The target is a bacterial protein containing a DUF2283 domain. Its binding site combines a strand near the N-terminus with neighbouring helices and a loop near the C-terminus.

Target sequence: MQSDRIILNYQREDDILYVSFGQEGRKGVGLNLHANILLRFDRSTGEPLGLTFIDYSKLKMQTTIPLNDFSSTPEELQKTVRQILLAEPVCRFIEIDPHTFRNLAVINPSMEKVIAA

The starting design is a 74-residue minibinder: SRRIKNVDFRQFMRILQAAPLKFPKGGSIEWDRKTKELRQRPLPEEPDITEEEFRKKEEKFVEFAEEFLERLAQ

Co-folded model of the target and the binder:
Amino acid sequence: MQSDRIILNYQREDDILYVSFGQEGRKGVGLNLHANILLRFDRSTGEPLGLTFIDYSKLKMQTTIPLNDFSSTPEELQKTVRQILLAEPVCRFIEIDPHTFRNLAVINPSMEKVIAA
Amino acid sequence: SRRIKNVDFRQFMRILQAAPLKFPKGGSIEWDRKTKELRQRPLPEEPDITEEEFRKKEEKFVEFAEEFLERLAQ
């Protein structure tokens, strides 16, 4: 399993960002974190497989985005999803308050400047 | 294929944001967090791109990415 590779494909005309963790084409469970944000993960391993951001340029400018309610999903999947959302590599793309799990923010690298060494 | 070394994650994401403006239908970009290497990959949906066409795109991407990283280091 090549979990150390991150592949980005940005379709500028559609404003859709596809993020893949490891090899492409692995099937998994898809879960909409929001109407415009899809998480794919391997149910058996708990491994994130990818993220899809629709209207990415707009999402990254929003201060808070409501996280879908997952209370109706099986409890074991809820635990897996929470762990995925708070850990590498997913936490590099989205930020969630670990105490509430009500809202998310899409991390915008152009708003975070690195001080030149 | 050409690989750009010593790229951290923030640099990777900043290249993505700048690159879509320069390469509107460029291929996927891949970053390996262990080796810290960045490369351009062709999109699977471009099956009729020739090896020469890909090398030209790759050369332009590498020139862009190296110049961009140099500016960020300043």

All structures and outcomes here are computed predictions, not experimental measurements. Each variant mutates the working design, meaning the best binder so far, and is compared with it.

Q: Binder Q17, in the first helix, rests against target P109. Would Q17K hurt the binder's grip?

A: Yes, it is predicted to weaken binding. No reliable pose emerges, but a positive charge may be unwelcome near target K60.

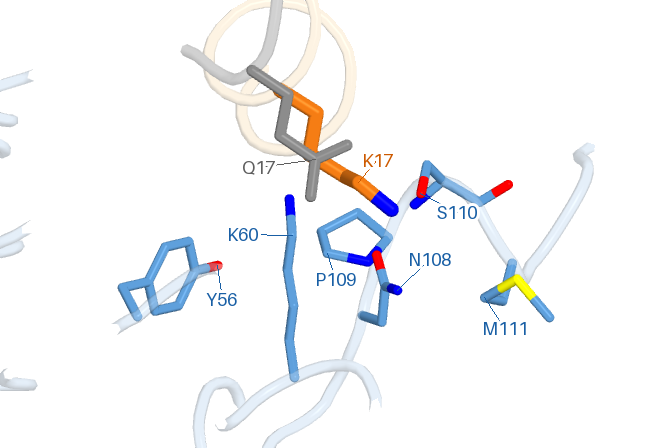
Q17K is laid onto the earlier pose near target K60 and P109, with the old side chain gray, the new one orange and target residues blue. Each close-up shows one of several predicted models, with close polar atoms joined by dashes; only those that persist from model to model count as bonds in the text.

Q: Binder R41, in a loop, forms a salt bridge with target E24. What is the impact of R41N on binding strength?

A: Predicted strength decreases, and the binder's placement is uncertain. Short, polar asparagine probably offers nothing in exchange for arginine's reach and charge.

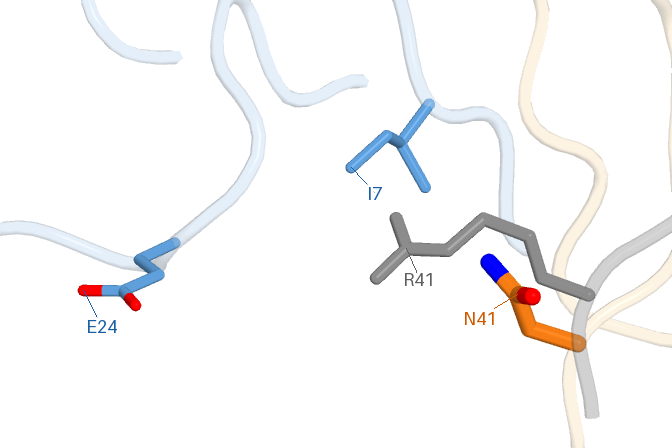
R41N is shown with target I7 and E24.

Q: Binder Q17 touches target P109, while I29, in the binder's first strand, pairs its backbone with target L8. What is Q17I+I29E likely to do to binding?

A: It is expected to diminish it greatly, with no dependable pose. Losing a polar group in the helix or adding charge to the paired strand could each be responsible.

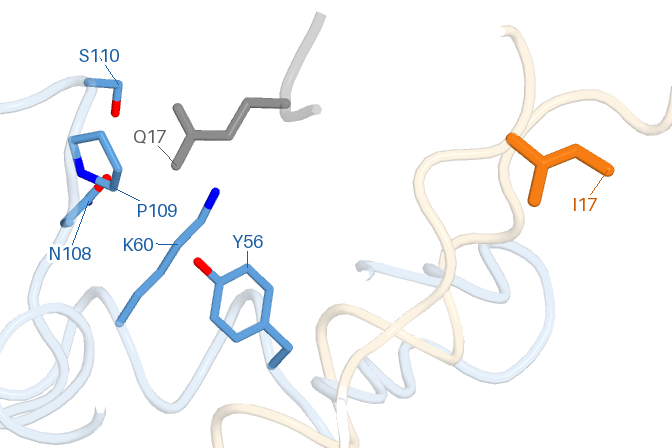
Q17I is overlaid on the earlier pose beside target Y56, K60 and P109.

Q: Binder E30, in the first strand, lies against target R5 and I7 and forms a salt bridge with that arginine. How does E30Q compare with the working design?

A: It probably underperforms. The new contacts are unclear, but glutamine keeps the size and drops the charge, which suggests that the salt bridge matters.

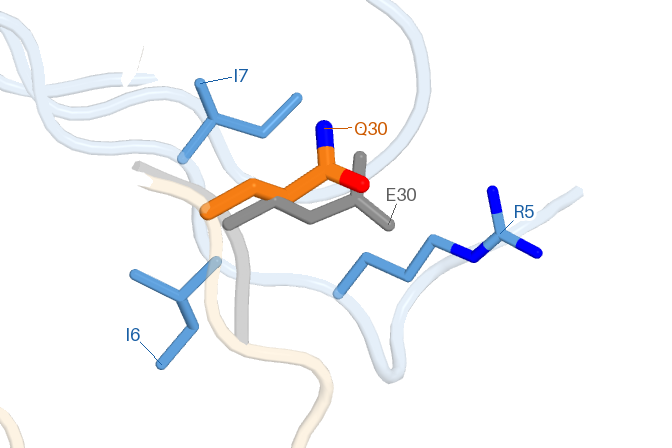
E30Q is placed on the earlier pose with target R5, I6 and I7.

Q: Binder loop residue K25 has no steady target contact, while strand residue W31 meets target I6 through packing and backbone hydrogen bonding. Is binding with K25D+W31F tighter, looser or the same?

A: Looser, by prediction, and without a settled pose. The smaller ring may cover target I6 less well, though the charge reversal could also contribute.

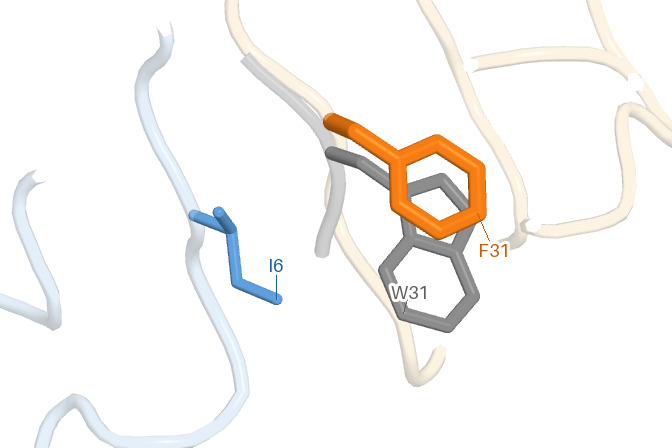
W31F is shown beside target I6.

Q: Binder L16, in the first helix, sits against target L8 and L17, and binder loop residue K34 forms a salt bridge with target D4. Would L16R+K34Y hurt the grip?

A: Yes, modelled binding is far weaker, and no trustworthy pose appears. Pushing a charge between leucines is a plausible cause, but the salt bridge is removed at the same time.

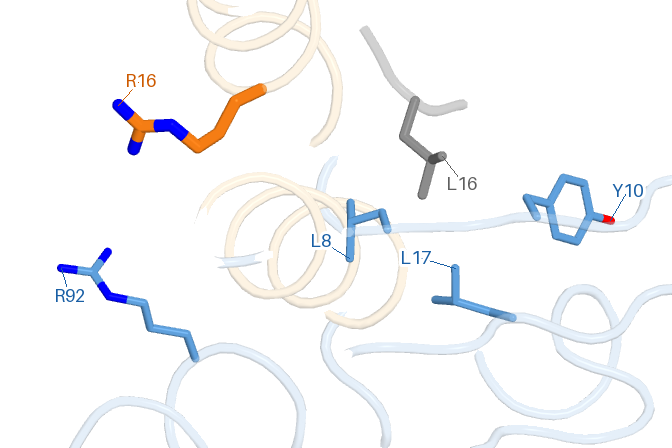
L16R is overlaid on the earlier pose among target L8, Y10, L17 and R92.

Q: Binder E30 pairs its charge with target R5 and touches target I7. What impact does E30V have?

A: Computed binding strength decreases, with the pose left in doubt. Valine generally suits strands, so this result, like E30Q, points to a need for the negative charge.

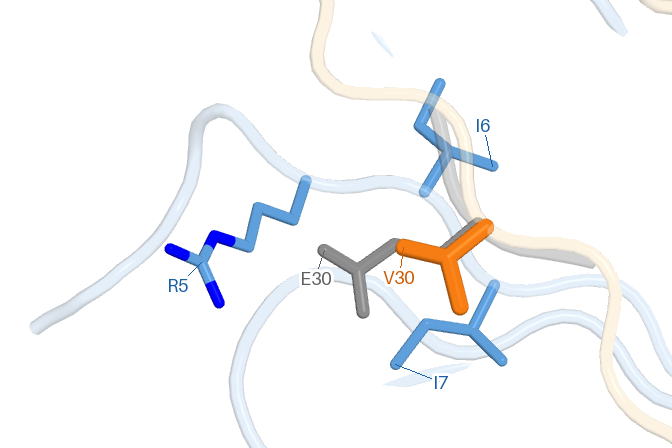
E30V is laid onto the earlier pose beside target R5, I6 and I7.

Q: Binder D32, in the first strand, also forms a salt bridge with target R5. What is D32T likely to do?

A: It is predicted to diminish binding, so the starting sequence remains the working design. The variant cannot be placed reliably, but neutral threonine presumably gives up some attraction to the arginine.

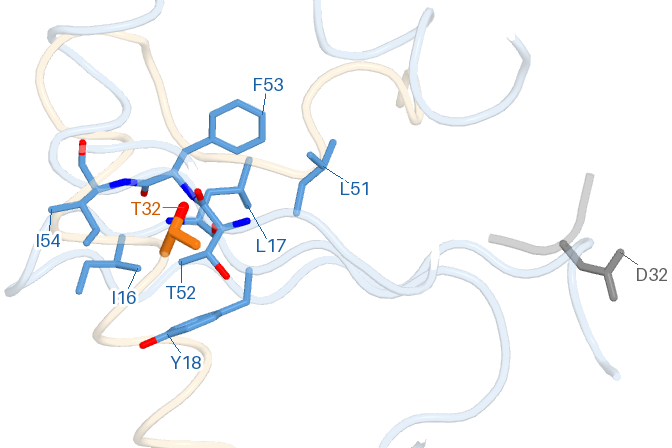
D32T is overlaid on the earlier pose, with target L17, Y18 and F53 among the residues drawn.

Q: In the binder's first helix, R10 forms a salt bridge with target E112, and R14 leans on target K113. How does R10E+R14M compare with the working design?

A: It is predicted to outperform it by a wide margin and becomes the working design. Binder M14 nestles against target P109, K113 and V114, while binder E10 only grazes P109. Elsewhere, binder Q17 gains a hydrogen bond to target K60 and contact with target M111, and binder E45 hydrogen-bonds to target Q11. Methionine may suit this largely nonpolar patch, and less positive charge near target K113 may help, but neither mutation can be credited alone.

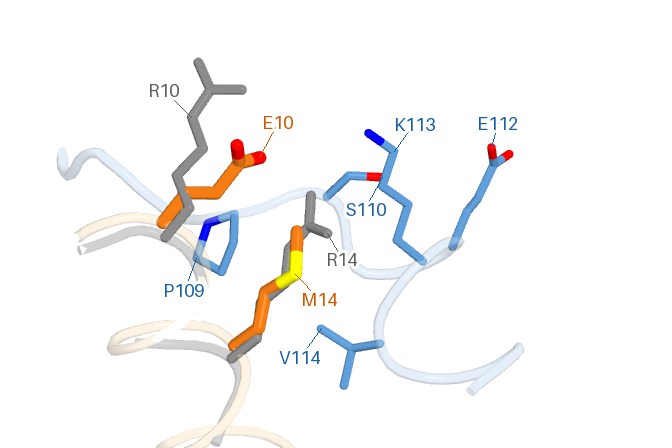
R10E and R14M are shown with target P109, E112, K113 and V114.

Q: Binder helix residue F12 touches target I6 and L8, and binder loop residue R33 holds target D4 by backbone hydrogen bonding and a salt bridge. Is F12L+R33P tighter, looser or the same?

A: About the same in predicted binding, so it is not kept. Binder L12 retains only target L8, and binder P33, which lacks a backbone NH, merely rests on target D4. Binder M14 loses its packing, while binder E10 and L21 settle against target P109 and R12, respectively. The contacts do not clearly explain why the losses cost so little.

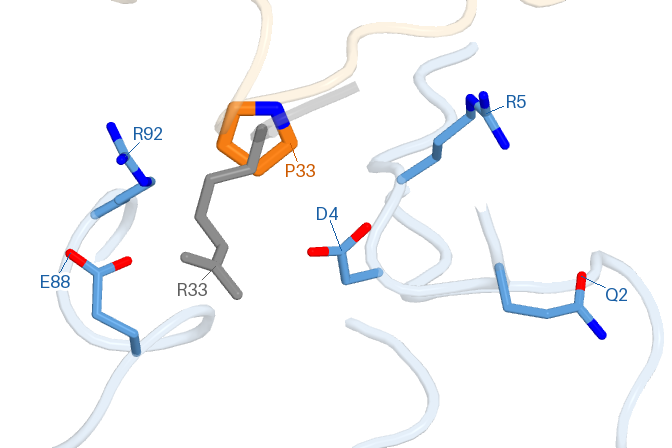
R33P is shown with target D4, R5 and R92.

Q: Binder helix residue M13 contacts target L8, F93 and P109, and binder R41 now touches target I7 as well as E24. Would M13Y+R41L hurt the grip?

A: No, it is predicted to improve it, and both mutations are carried forward. Binder Y13 hydrogen-bonds to target Y56 and the backbone of target I107, and lies against target F93, N108 and P109. Binder L41 gives up the salt bridge but stays on target I7, a natural partner for leucine. Either change could account for the gain.

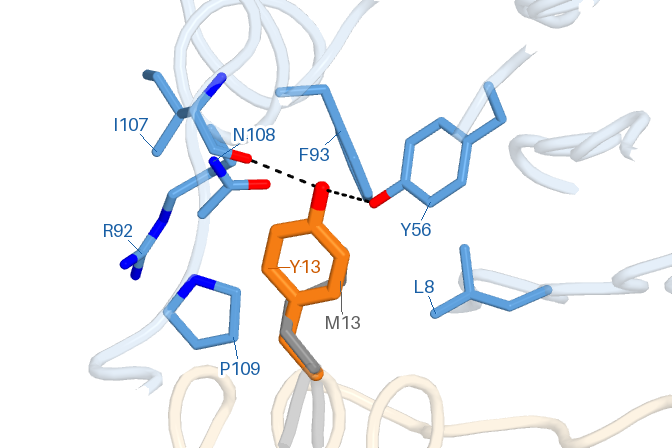
M13Y is shown among target L8, Y56, F93, I107 and P109.

Q: Binder M14 now lies against target P109 and V114. What is the impact of M14E?

A: Predicted binding strength decreases sharply. Binder E14 keeps target P109 but loses V114, and binder Q17 slips off target M111. This nonpolar patch seems poorly suited to a charged side chain.

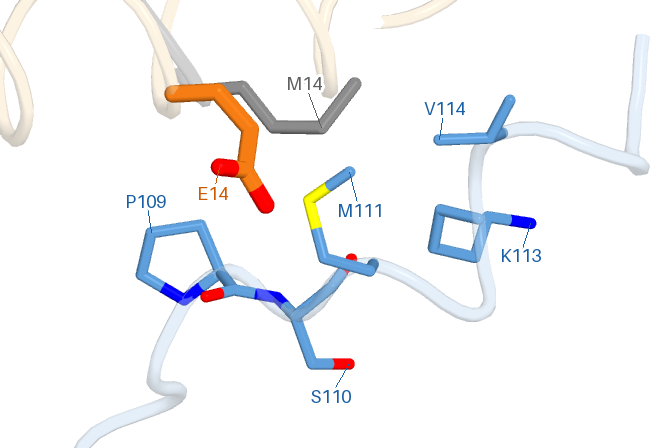
M14E is shown with target P109, M111, K113 and V114.

Q: Binder P20, in the first helix, touches target Y10 and R12, and its backbone hydrogen-bonds to the latter. Is P20M tighter, looser or the same?

A: Tighter, as modelled, and it joins the working design. Binder M20 keeps the hydrogen bond and fits against target Y10 and Y56, while binder K25 gains backbone pairing with target R12. The longer, flexible side chain probably fills space by the tyrosines that proline cannot reach.

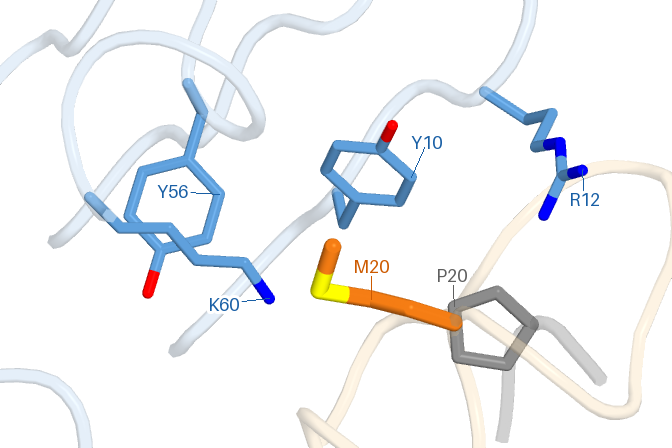
P20M is shown with target Y10, R12, Y56 and K60.

Q: Binder R33 engages target D4 through its backbone, its packing and its charge. What is R33K likely to do?

A: Likely nothing to predicted binding, so the working design stands. Lysine keeps the backbone bond and packing but not the salt bridge, which appears dispensable, as the proline variant also suggests.

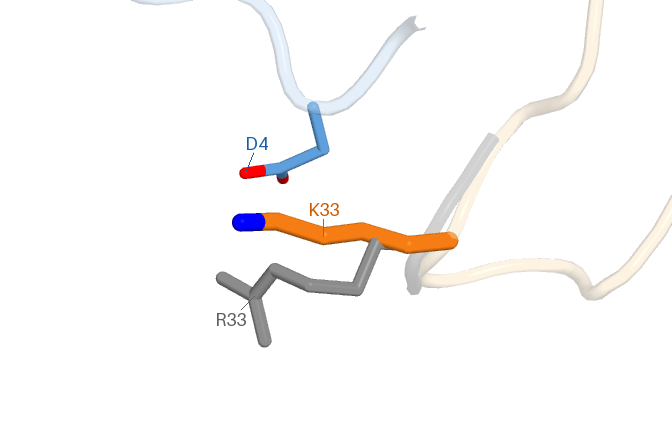
R33K is shown beside target D4.

Q: Binder L16 sits against target L8 and L17. How does L16D compare with the working design?

A: It is predicted to underperform by a wide margin, with no credible pose. Burying a short, charged side chain among leucines is probably costly, a reading consistent with the variant containing L16R.

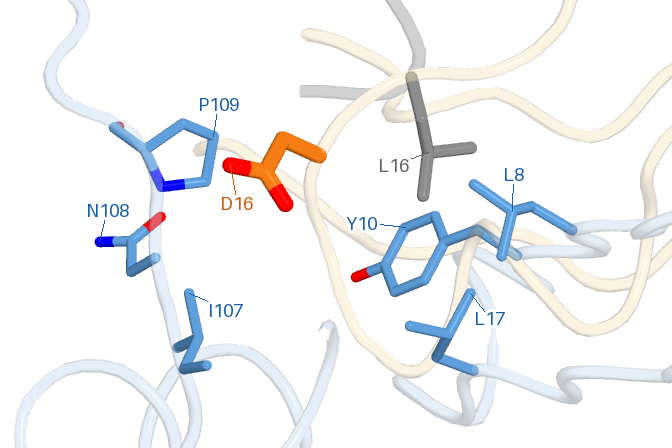
L16D is laid onto the earlier pose among target L8, Y10 and L17.

Q: Binder Y13 hydrogen-bonds to target Y56 and I107 and touches target F93 and P109. Would Y13M hurt the grip?

A: No, predicted binding holds about steady, and the working design keeps its tyrosine. Methionine covers target L8, F93 and P109 without those hydrogen bonds, so nonpolar bulk may be enough. This hints that R41L drives the gain from M13Y+R41L, although P20M has since changed the surroundings.

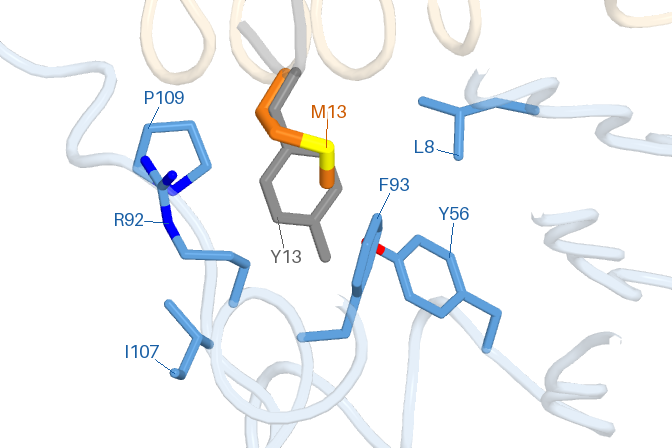
Y13M is shown among target L8, Y56, F93, I107 and P109.

The best design overall carries R10E+M13Y+R14M+P20M+R41L. It has a confidently modelled interface and is predicted to bind far better than the start.

Its sequence is: SRRIKNVDFEQFYMILQAAMLKFPKGGSIEWDRKTKELRQLPLPEEPDITEEEFRKKEEKFVEFAEEFLERLAQ

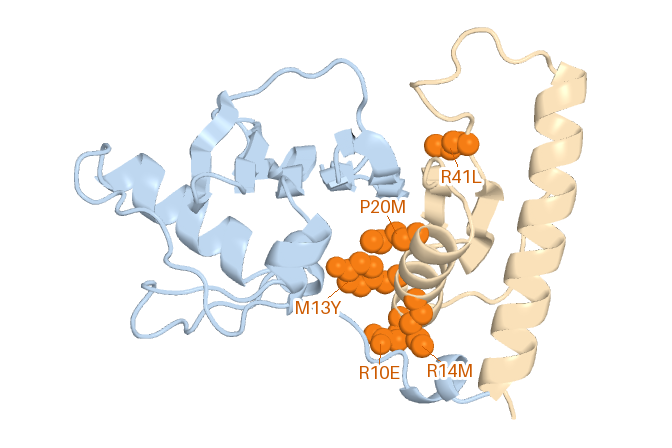
The whole final complex shows the target in pale blue and the binder in pale orange, with side chains that differ from the start as orange spheres.

The predictions favor a binder that pairs a strand with the target's N-terminal strand and lays a largely nonpolar helix face beside it. The backbones of binder G27, I29 and W31 pair with target Y10, L8 and I6. Along the helix, binder F9, F12 and L16 cover target I6, L8, L17 and F93. Methionine suits binder position 14, by target P109, and position 20, by the target tyrosines, while position 13 accepts tyrosine or methionine.

Around this core, the predictions favor glutamine at binder position 17, hydrogen-bonding to target Y56 and K60, and probably leucine at position 41, against target I7. Acidic side chains are preferred at binder positions 30 and 32, although only E30 retains its salt bridge to target R5 in the final model. Binder position 33 tolerates change. The things to avoid in the binder are charge at position 16, glutamate at 14, lysine at 17, asparagine at 41 and, less certainly, an acid at 29.